# Nanobody recognition of an Aequorivita sorting domain

Target, a secretion system C-terminal sorting domain-containing protein from Aequorivita (possibly a single domain of it): MADLAGVNDNALANFSLSPNPASGRVNINTTVAGEKHVVVYDVLGKQVINTTVAGNELNISSLKAGVYMVSVTQNKVSATKKLIVQ

Starting nanobody: QVQLVESGGGVVQAGGSLRLSCAASGSTSNIFTMAWYRQAPGNVRRLVAAILTSDGRTNYEDSVRGRFTISRDNAENTVSLQMNSLKPEDTAIYYCNVNSYSADGDDVYPSWGQGTQVTVSS

Predicted starting complex, target first:
Amino acid sequence: MADLAGVNDNALANFSLSPNPASGRVNINTTVAGEKHVVVYDVLGKQVINTTVAGNELNISSLKAGVYMVSVTQNKVSATKKLIVQ
Amino acid sequence: QVQLVESGGGVVQAGGSLRLSCAASGSTSNIFTMAWYRQAPGNVRRLVAAILTSDGRTNYEDSVRGRFTISRDNAENTVSLQMNSLKPEDTAIYYCNVNSYSADGDDVYPSWGQGTQVTVSS
Repeated sequence: MADLAGVNDNALANFSLSPNPASGRVNINTTVAGEKHVVVYDVLGKQVINTTVAGNELNISSLKAGVYMVSVTQNKVSATKKLIVQ
Repeated sequence: QVQLVESGGGVVQAGGSLRLSCAASGSTSNIFTMAWYRQAPGNVRRLVAAILTSDGRTNYEDSVRGRFTISRDNAENTVSLQMNSLKPEDTAIYYCNVNSYSADGDDVYPSWGQGTQVTVSS
């Protein structure tokens, strides 16, 4: 079986960020409840947030307006989505 | 899918120069960053330099700033790393990296080359 460029359908199935664009906070939605390791990068790869969240809410109040990459790891499975901060 | 081919590695004396090149092919229309990472034996892979495709903004690891220059060549989807004033501590496998957006723009996909060895002898 070949996964081309798709999202992992297991632990990070239905991974989404809402709202997007966001300000102040953003929800990280995944099918499986539980702890998530979240790293946010600016578009040049500079890490701007590295934290663990127990629920769904990520505090982004420290981020300036711009485009970011949000990498989420849960149960050793990772995916990355674009986040627009306003 | 993006394929990456690195070239330009080799052995050089301290104080010398090398130019690394990386050609991206395949589904390249959504690449938004291109970068070089390096990994010395027993260590983790670390960012060396990155460049945005939209406006050419760059970022460099502090230890290489002023010595290394990342650029996109006029050749399409080719990124280069000019490495001057090389030191033995720059010895590593250098990896080309690109990040692409998915077609709908929501996901980010990294792609990696197989690496090219740079060895700086004193």

The site on the target combines strand residues V67, M69 and T80 to K82 with two loop regions, one near the N-terminus and one running from V43 to K46. In the starting nanobody, CDR1 places F32 against target M69. CDR2 gathers A50, L52, R57 and N59 around target L44, with L52 also reaching V43. CDR3 follows the target strand: Y101 lies against K82, G105 and D106 hydrogen-bond to that lysine through their backbones, and D107 forms a salt bridge with K81. Binder V108 contacts target M69 and T80 and shares a backbone hydrogen bond with the latter.

All structures and binding outcomes here are computed, not measured. Numbering is sequential along each chain and follows no antibody scheme. Every mutation is in the binder, and each mutant is built on and compared with the baseline, the best design up to that point.

## N59S

N59S is predicted to improve binding. This CDR2 position touches target L44 as either asparagine or serine, so the contacts leave the gain unexplained. A smaller polar group may simply fit more easily beside the leucine. The mutant becomes the baseline.

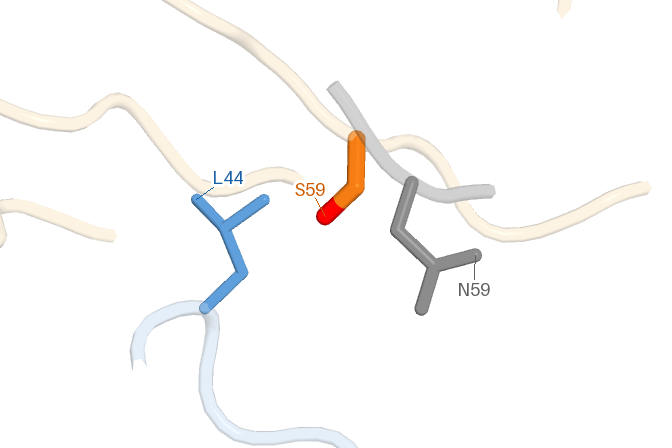
N59S beside target L44, with the old side chain in gray, the new one in orange and target residues in blue. Only one of the repeated predictions is pictured each time, with dashes for its possible hydrogen bonds; the text counts only contacts that most of the models share.

## D107F

D107F leaves predicted binding about the same. The CDR3 aspartate gives up its salt bridge with target K81, and the phenyl ring rests against that lysine instead. Lysine has a hydrocarbon stem as well as a charged tip, so nonpolar contact may compensate for the lost ion pair. The baseline keeps D107.

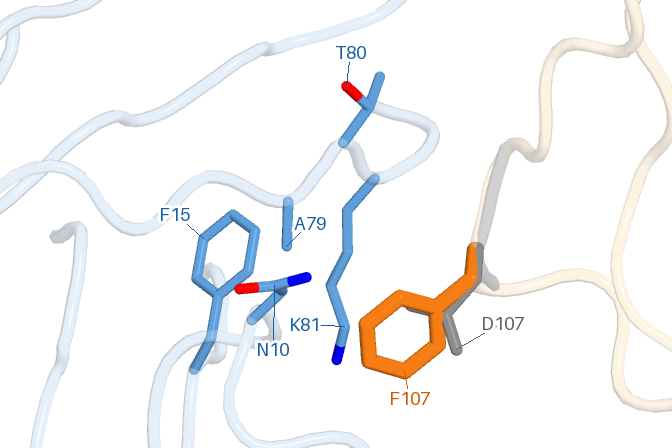
D107F with target N10, F15, A79, T80 and K81.

## D107Y

The calculation is similarly indifferent to D107Y. Tyrosine also trades the salt bridge for ring contact with target K81, and its hydroxyl brings no evident advantage. A negative charge appears dispensable here, though the mutation is not adopted.

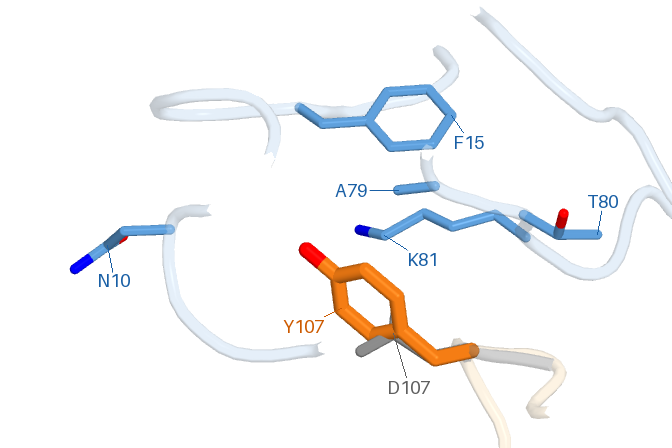
D107Y with target N10, F15, A79, T80 and K81.

## R57K/T58M/Y101W/D106Y

R57K/T58M/Y101W/D106Y is predicted to impair binding. In CDR2, K57 still meets target L44, and M58 only grazes it, as threonine did. In CDR3, Y106 preserves the backbone hydrogen bond with target K82, while W101 keeps its contact with K82 and extends to V43 and V67. This wider reach does not explain the decline, and no single mutation can be blamed. The set is discarded.

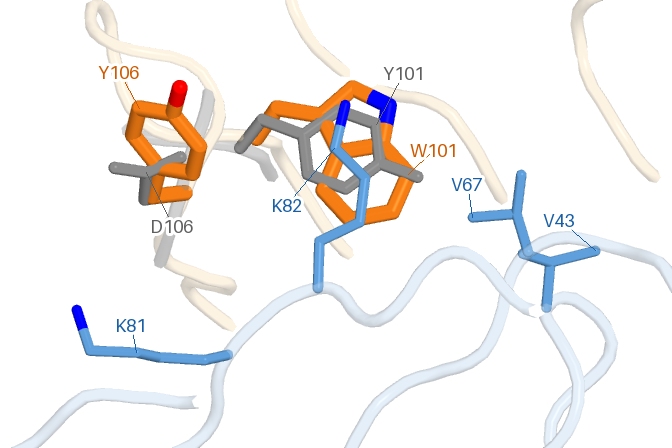
Y101W and D106Y with target V43, V67, K81 and K82.

## P110V

P110V has little effect on computed binding. The CDR3 proline has no consistent partner, whereas valine reaches target L4. Elsewhere, binder T33 gains a hydrogen bond to the backbone of target V43, and binder N99 and V108 pick up target M69 and K81, respectively. These additions bring no net benefit, and proline stays.

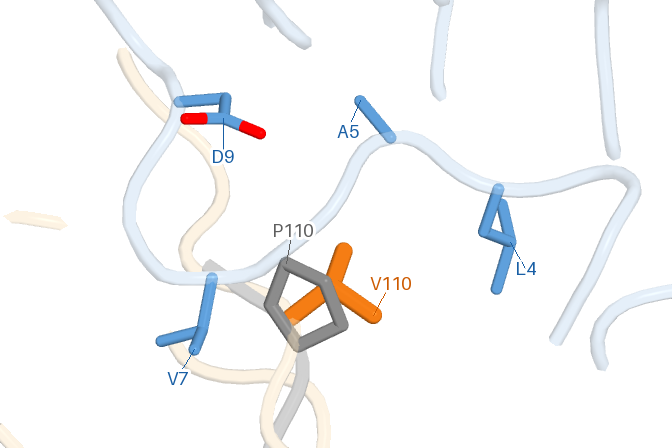
P110V with target L4, A5, V7 and D9.

## F32V

F32V is predicted to diminish binding sharply. In the baseline, the CDR1 phenylalanine lies against both V43 and M69 of the target, bridging a loop and a strand. Valine holds neither, probably because it is too short to span this hydrophobic patch. Binder V108 gains contact with target K81, but that does not rescue the mutant, and F32 is retained.

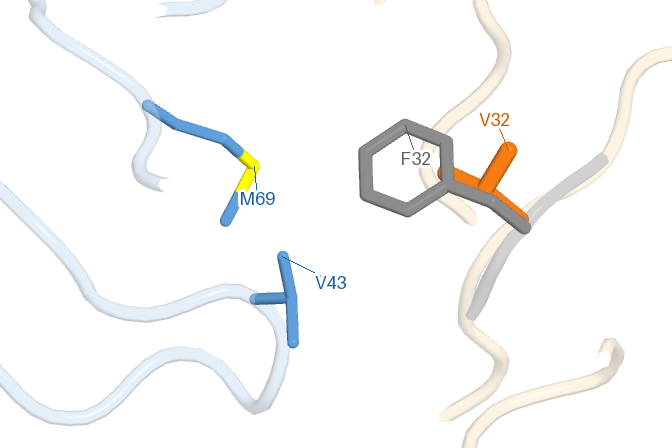
F32V with target V43 and M69.

## R57V

Predicted binding is essentially unchanged by R57V. The long CDR2 arginine leans on target L44, which valine hardly reaches, and binder N99 gains contact with target M69. The arginine's charge and length thus seem inessential in this setting. The baseline is unaltered.

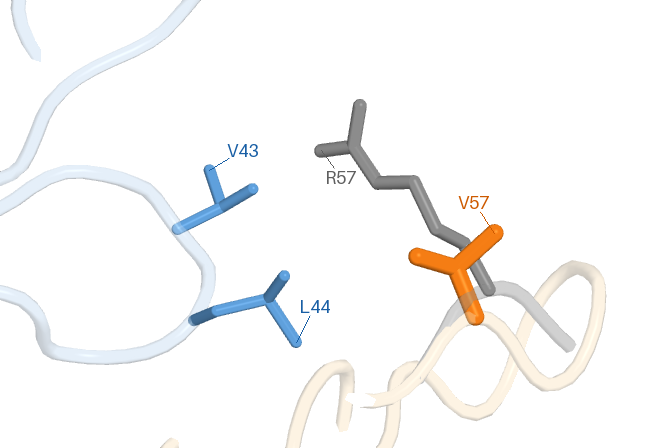
R57V with target V43 and L44.

## T33R

T33R is computed to be favorable. The CDR1 threonine only brushes target V43, while arginine lies along L44 and hydrogen-bonds to its backbone. The gain plausibly reflects both parts of the side chain: methylene groups suit the leucine, and the guanidinium can donate to a backbone carbonyl. R33 enters the baseline.

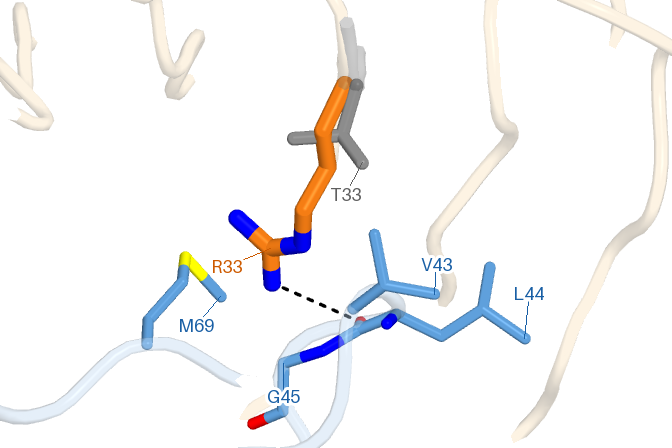
T33R with target V43, L44, G45 and M69.

## R33V/I51E/T58R/Y101N

R33V/I51E/T58R/Y101N is strongly disfavored by the calculation. The complex cannot be modelled reliably, so the new contacts are unknown. The mutations remove the arginine that bonds to target L44 and the ring that rests on target K82, and they introduce charges at two CDR2 positions on the fringe of L44. Any of these could contribute, and none is kept.

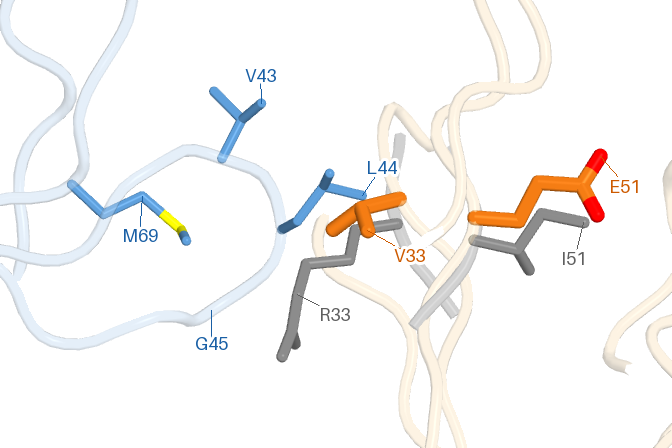
R33V and I51E with target V43, L44, G45 and M69.

## F32Y

F32Y is predicted to impair binding severely. The ring still touches target V43 and M69, and binder Y101 gains contact with M69, so the contacts alone do not account for the loss. One possibility is that the added hydroxyl is crowded or poorly solvated in this nonpolar setting. Phenylalanine remains.

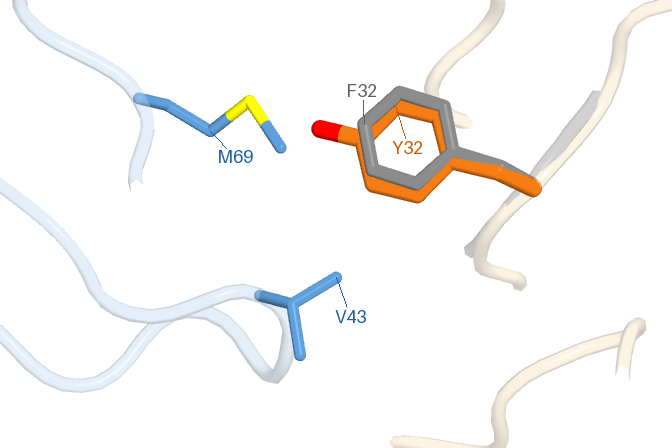
F32Y with target V43 and M69.

## Y109F

Y109F makes no appreciable difference to computed binding. Without its hydroxyl, this CDR3 ring moves from marginal to fuller contact with target N10. Neither the hydroxyl nor the closer approach seems to matter much, and the baseline keeps tyrosine.

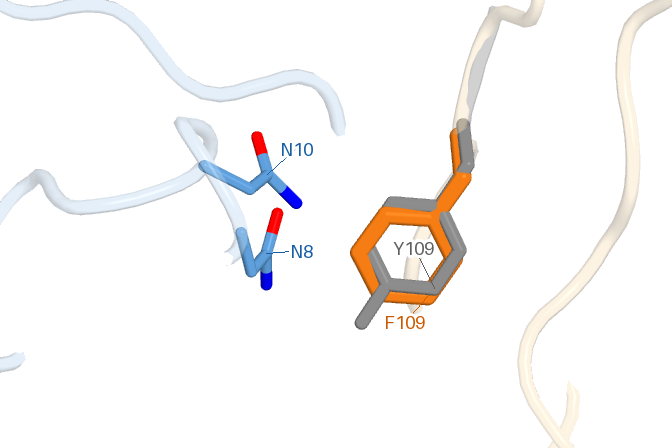
Y109F with target N8 and N10.

## F32L/L52F/R57H/Y109D

F32L/L52F/R57H/Y109D is computed to be highly unfavorable. No dependable binding geometry emerges. The set alters the binder residues covering target V43, L44 and M69 and puts an acid near target N10. Loss of F32 is a reasonable suspect given the single mutants there, but its share cannot be separated. The baseline stands.

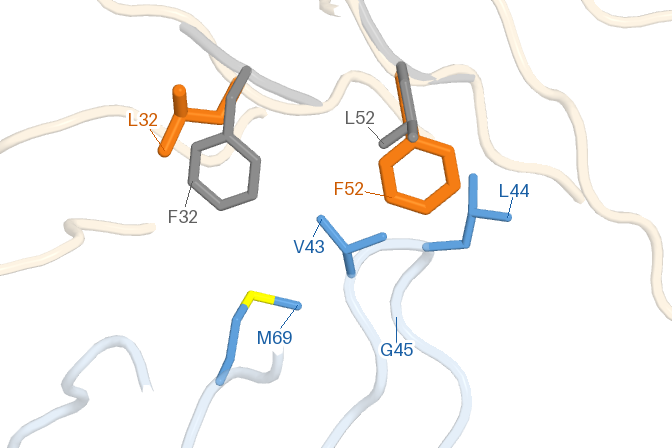
L52F and F32L, overlaid on the baseline pose, with target V43, L44, G45 and M69.

## S59Y/S100D/Y109F/P110T

S59Y/S100D/Y109F/P110T is predicted to boost binding. Y59 keeps the contact with target L44 and extends to K46, where a ring can lie along the lysine stem. T110 skims target L4, A5 and G6, which proline did not engage. Position 100 has no consistent partner before or after, and F109 loses the faint contact with target N10. Binder V108 also gains contact with target K81 and K82.

Broader coverage by Y59 and closer seating of CDR3 are both plausible causes, but no mutation can be credited individually. All four pass into the baseline.

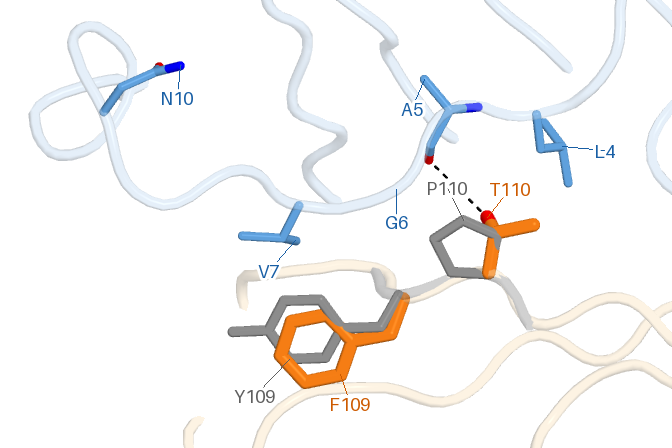
P110T and Y109F with target L4, A5, G6, V7 and N10.

## F32E

The calculation strongly disfavors F32E. Glutamate loses the ring's contacts with target V43 and M69, as might be expected of a charged group facing a hydrophobic surface. Binder R57 also leaves target L44, and a new salt bridge between binder D106 and target K81 fails to compensate. The mutation is rejected.

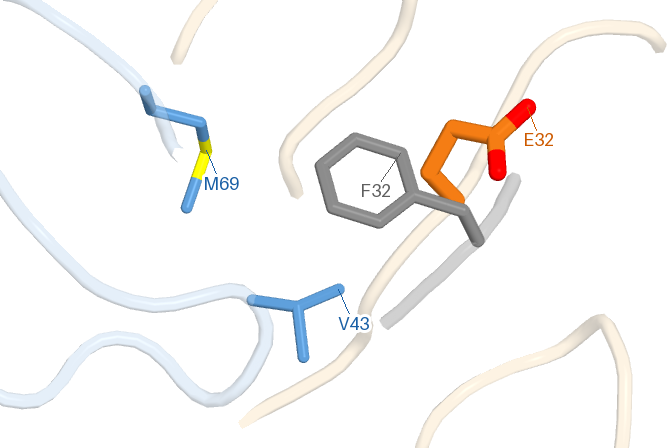
F32E with target V43 and M69.

## V108T

V108T is predicted to diminish binding greatly. Threonine preserves the backbone hydrogen bond with target T80 and still touches M69 and K82, but loses valine's packing against T80 and K81. The two side chains are nearly the same shape, with a hydroxyl replacing a methyl, which suggests that this CDR3 position needs a fully nonpolar group. V108 stays.

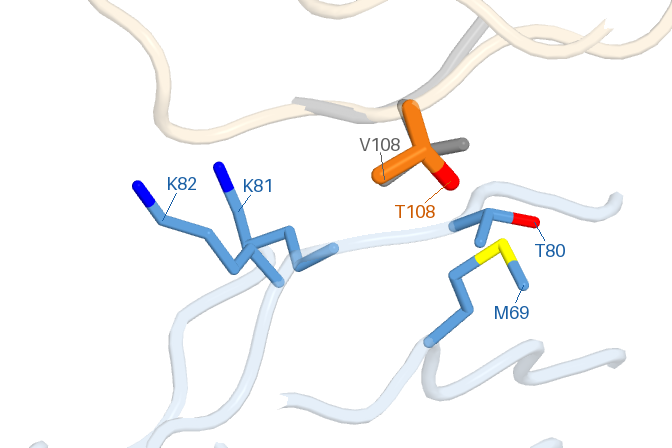
V108T with target M69, T80, K81 and K82.

## D106R

D106R is computed to be roughly neutral. Despite the charge reversal, the backbone-to-backbone hydrogen bond with target K82 persists. This CDR3 position appears to work through its main chain, leaving the side chain fairly free to vary. Aspartate is retained.

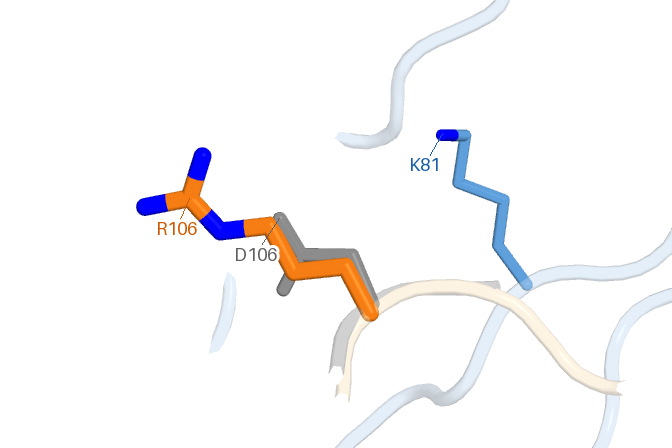
D106R beside target K81.

## T58R/Y59D/G105Y/V108K

A large loss of binding is predicted for T58R/Y59D/G105Y/V108K. The model finds no trustworthy placement for the nanobody. The set removes the ring spanning target L44 and K46, adds a charge near L44 at position 58, and enlarges the glycine that bonds to target K82. It also puts lysine at position 108, where even threonine is poorly tolerated. That last change is a likely contributor, though it is not isolated, and the set is dropped.

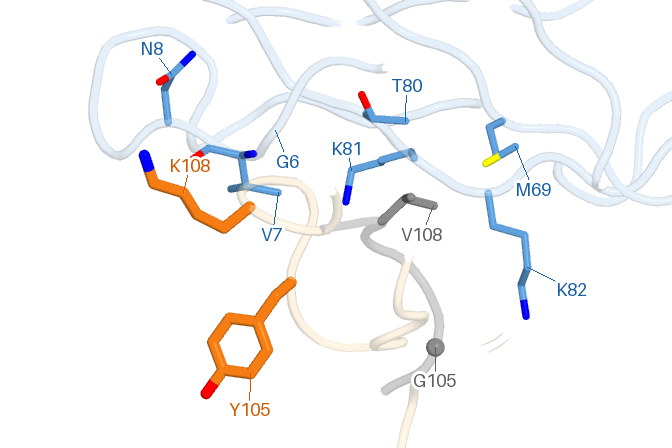
V108K and G105Y, overlaid on the baseline pose, with target G6, V7, N8, M69, T80, K81 and K82.

## R33P

R33P is computed to be very unfavorable. Proline touches target V43 and L44 but cannot supply arginine's hydrogen bond, and the nanobody shifts on the target. Binder F32 loses target M69, while R57 and Y59 lose L44. In exchange, binder Y101 reaches target V67, and D106 meets K81 and forms a salt bridge. Threonine supported the pose without the bond to L44, so proline's rigid backbone may add to the damage by distorting CDR1. R33 is kept.

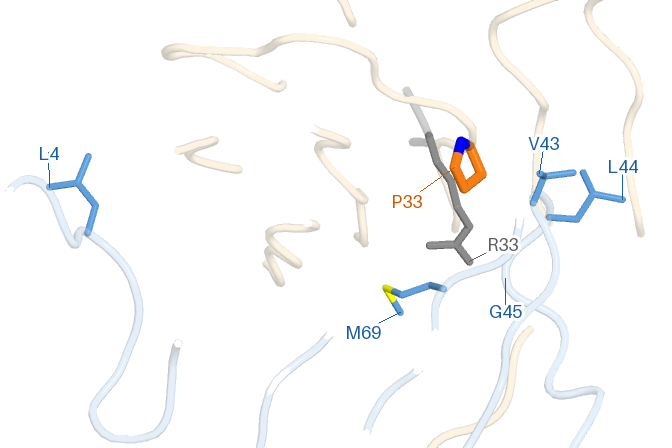
R33P with target L4, V43, L44, G45 and M69.

## D107Y

On the present baseline, D107Y again leaves predicted binding about level. The salt bridge gives way to ring contacts with target K81 and N10, while binder V108 loses touch with target K82. These changes appear to balance, and D107 remains.

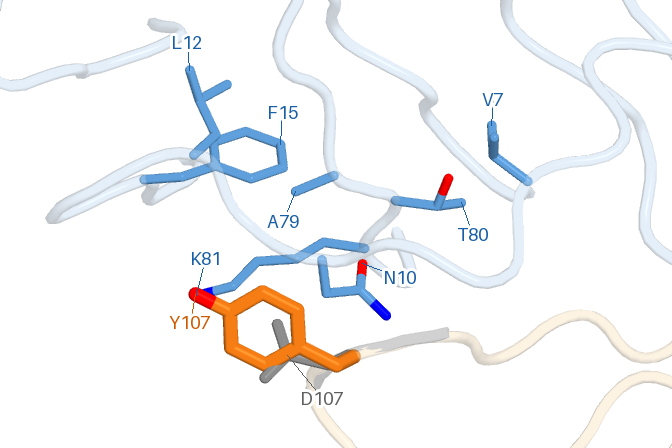
D107Y with target V7, N10, L12, F15, A79, T80 and K81.

## The resulting design

The best design overall: QVQLVESGGGVVQAGGSLRLSCAASGSTSNIFRMAWYRQAPGNVRRLVAAILTSDGRTYYEDSVRGRFTISRDNAENTVSLQMNSLKPEDTAIYYCNVNDYSADGDDVFTSWGQGTQVTVSS

It differs from the start by T33R/N59Y/S100D/Y109F/P110T and is predicted to bind far better, with a confidently modelled interface. The framework also participates: binder R45 forms a salt bridge with target D3, W112 rests against the same aspartate, and L47 meets target G45.

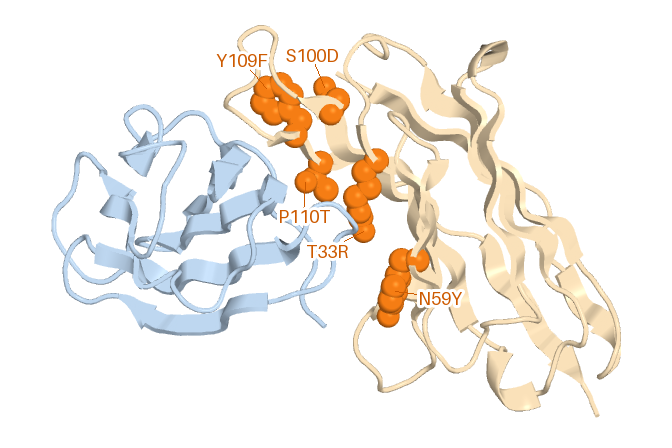
The final complex, with the target in pale blue, the binder in pale orange and side chains that differ from the start as orange spheres.

## What the target asks of a binder

The predictions favor precisely fitted nonpolar side chains around target M69. Binder position 32 calls for phenylalanine across target V43 and M69, since smaller, hydroxylated and charged replacements all fare far worse. Position 108 favors valine, which packs against the target strand while its backbone pairs with T80.

At the target's L44 loop, the calculation favors arginine at binder position 33, combining nonpolar contact with a hydrogen bond to the target backbone. Binder A50 and L52 add hydrophobic cover, although neither is tested alone. Serine is preferred to asparagine at position 59, and tyrosine there belongs to a still better combination.

Beside target K81 and K82, main-chain pairing appears to matter more than complementary charge. Binder position 106 accepts arginine and 107 accepts aromatic rings, both without predicted gain, and positions 57, 109 and 110 also allow some variation. The changes to avoid are polarity at 32 or 108, a short side chain at 32, and proline at 33. Extra contacts at the margins do not reliably improve predicted binding, and in these mutants they never make up for disturbing those central positions.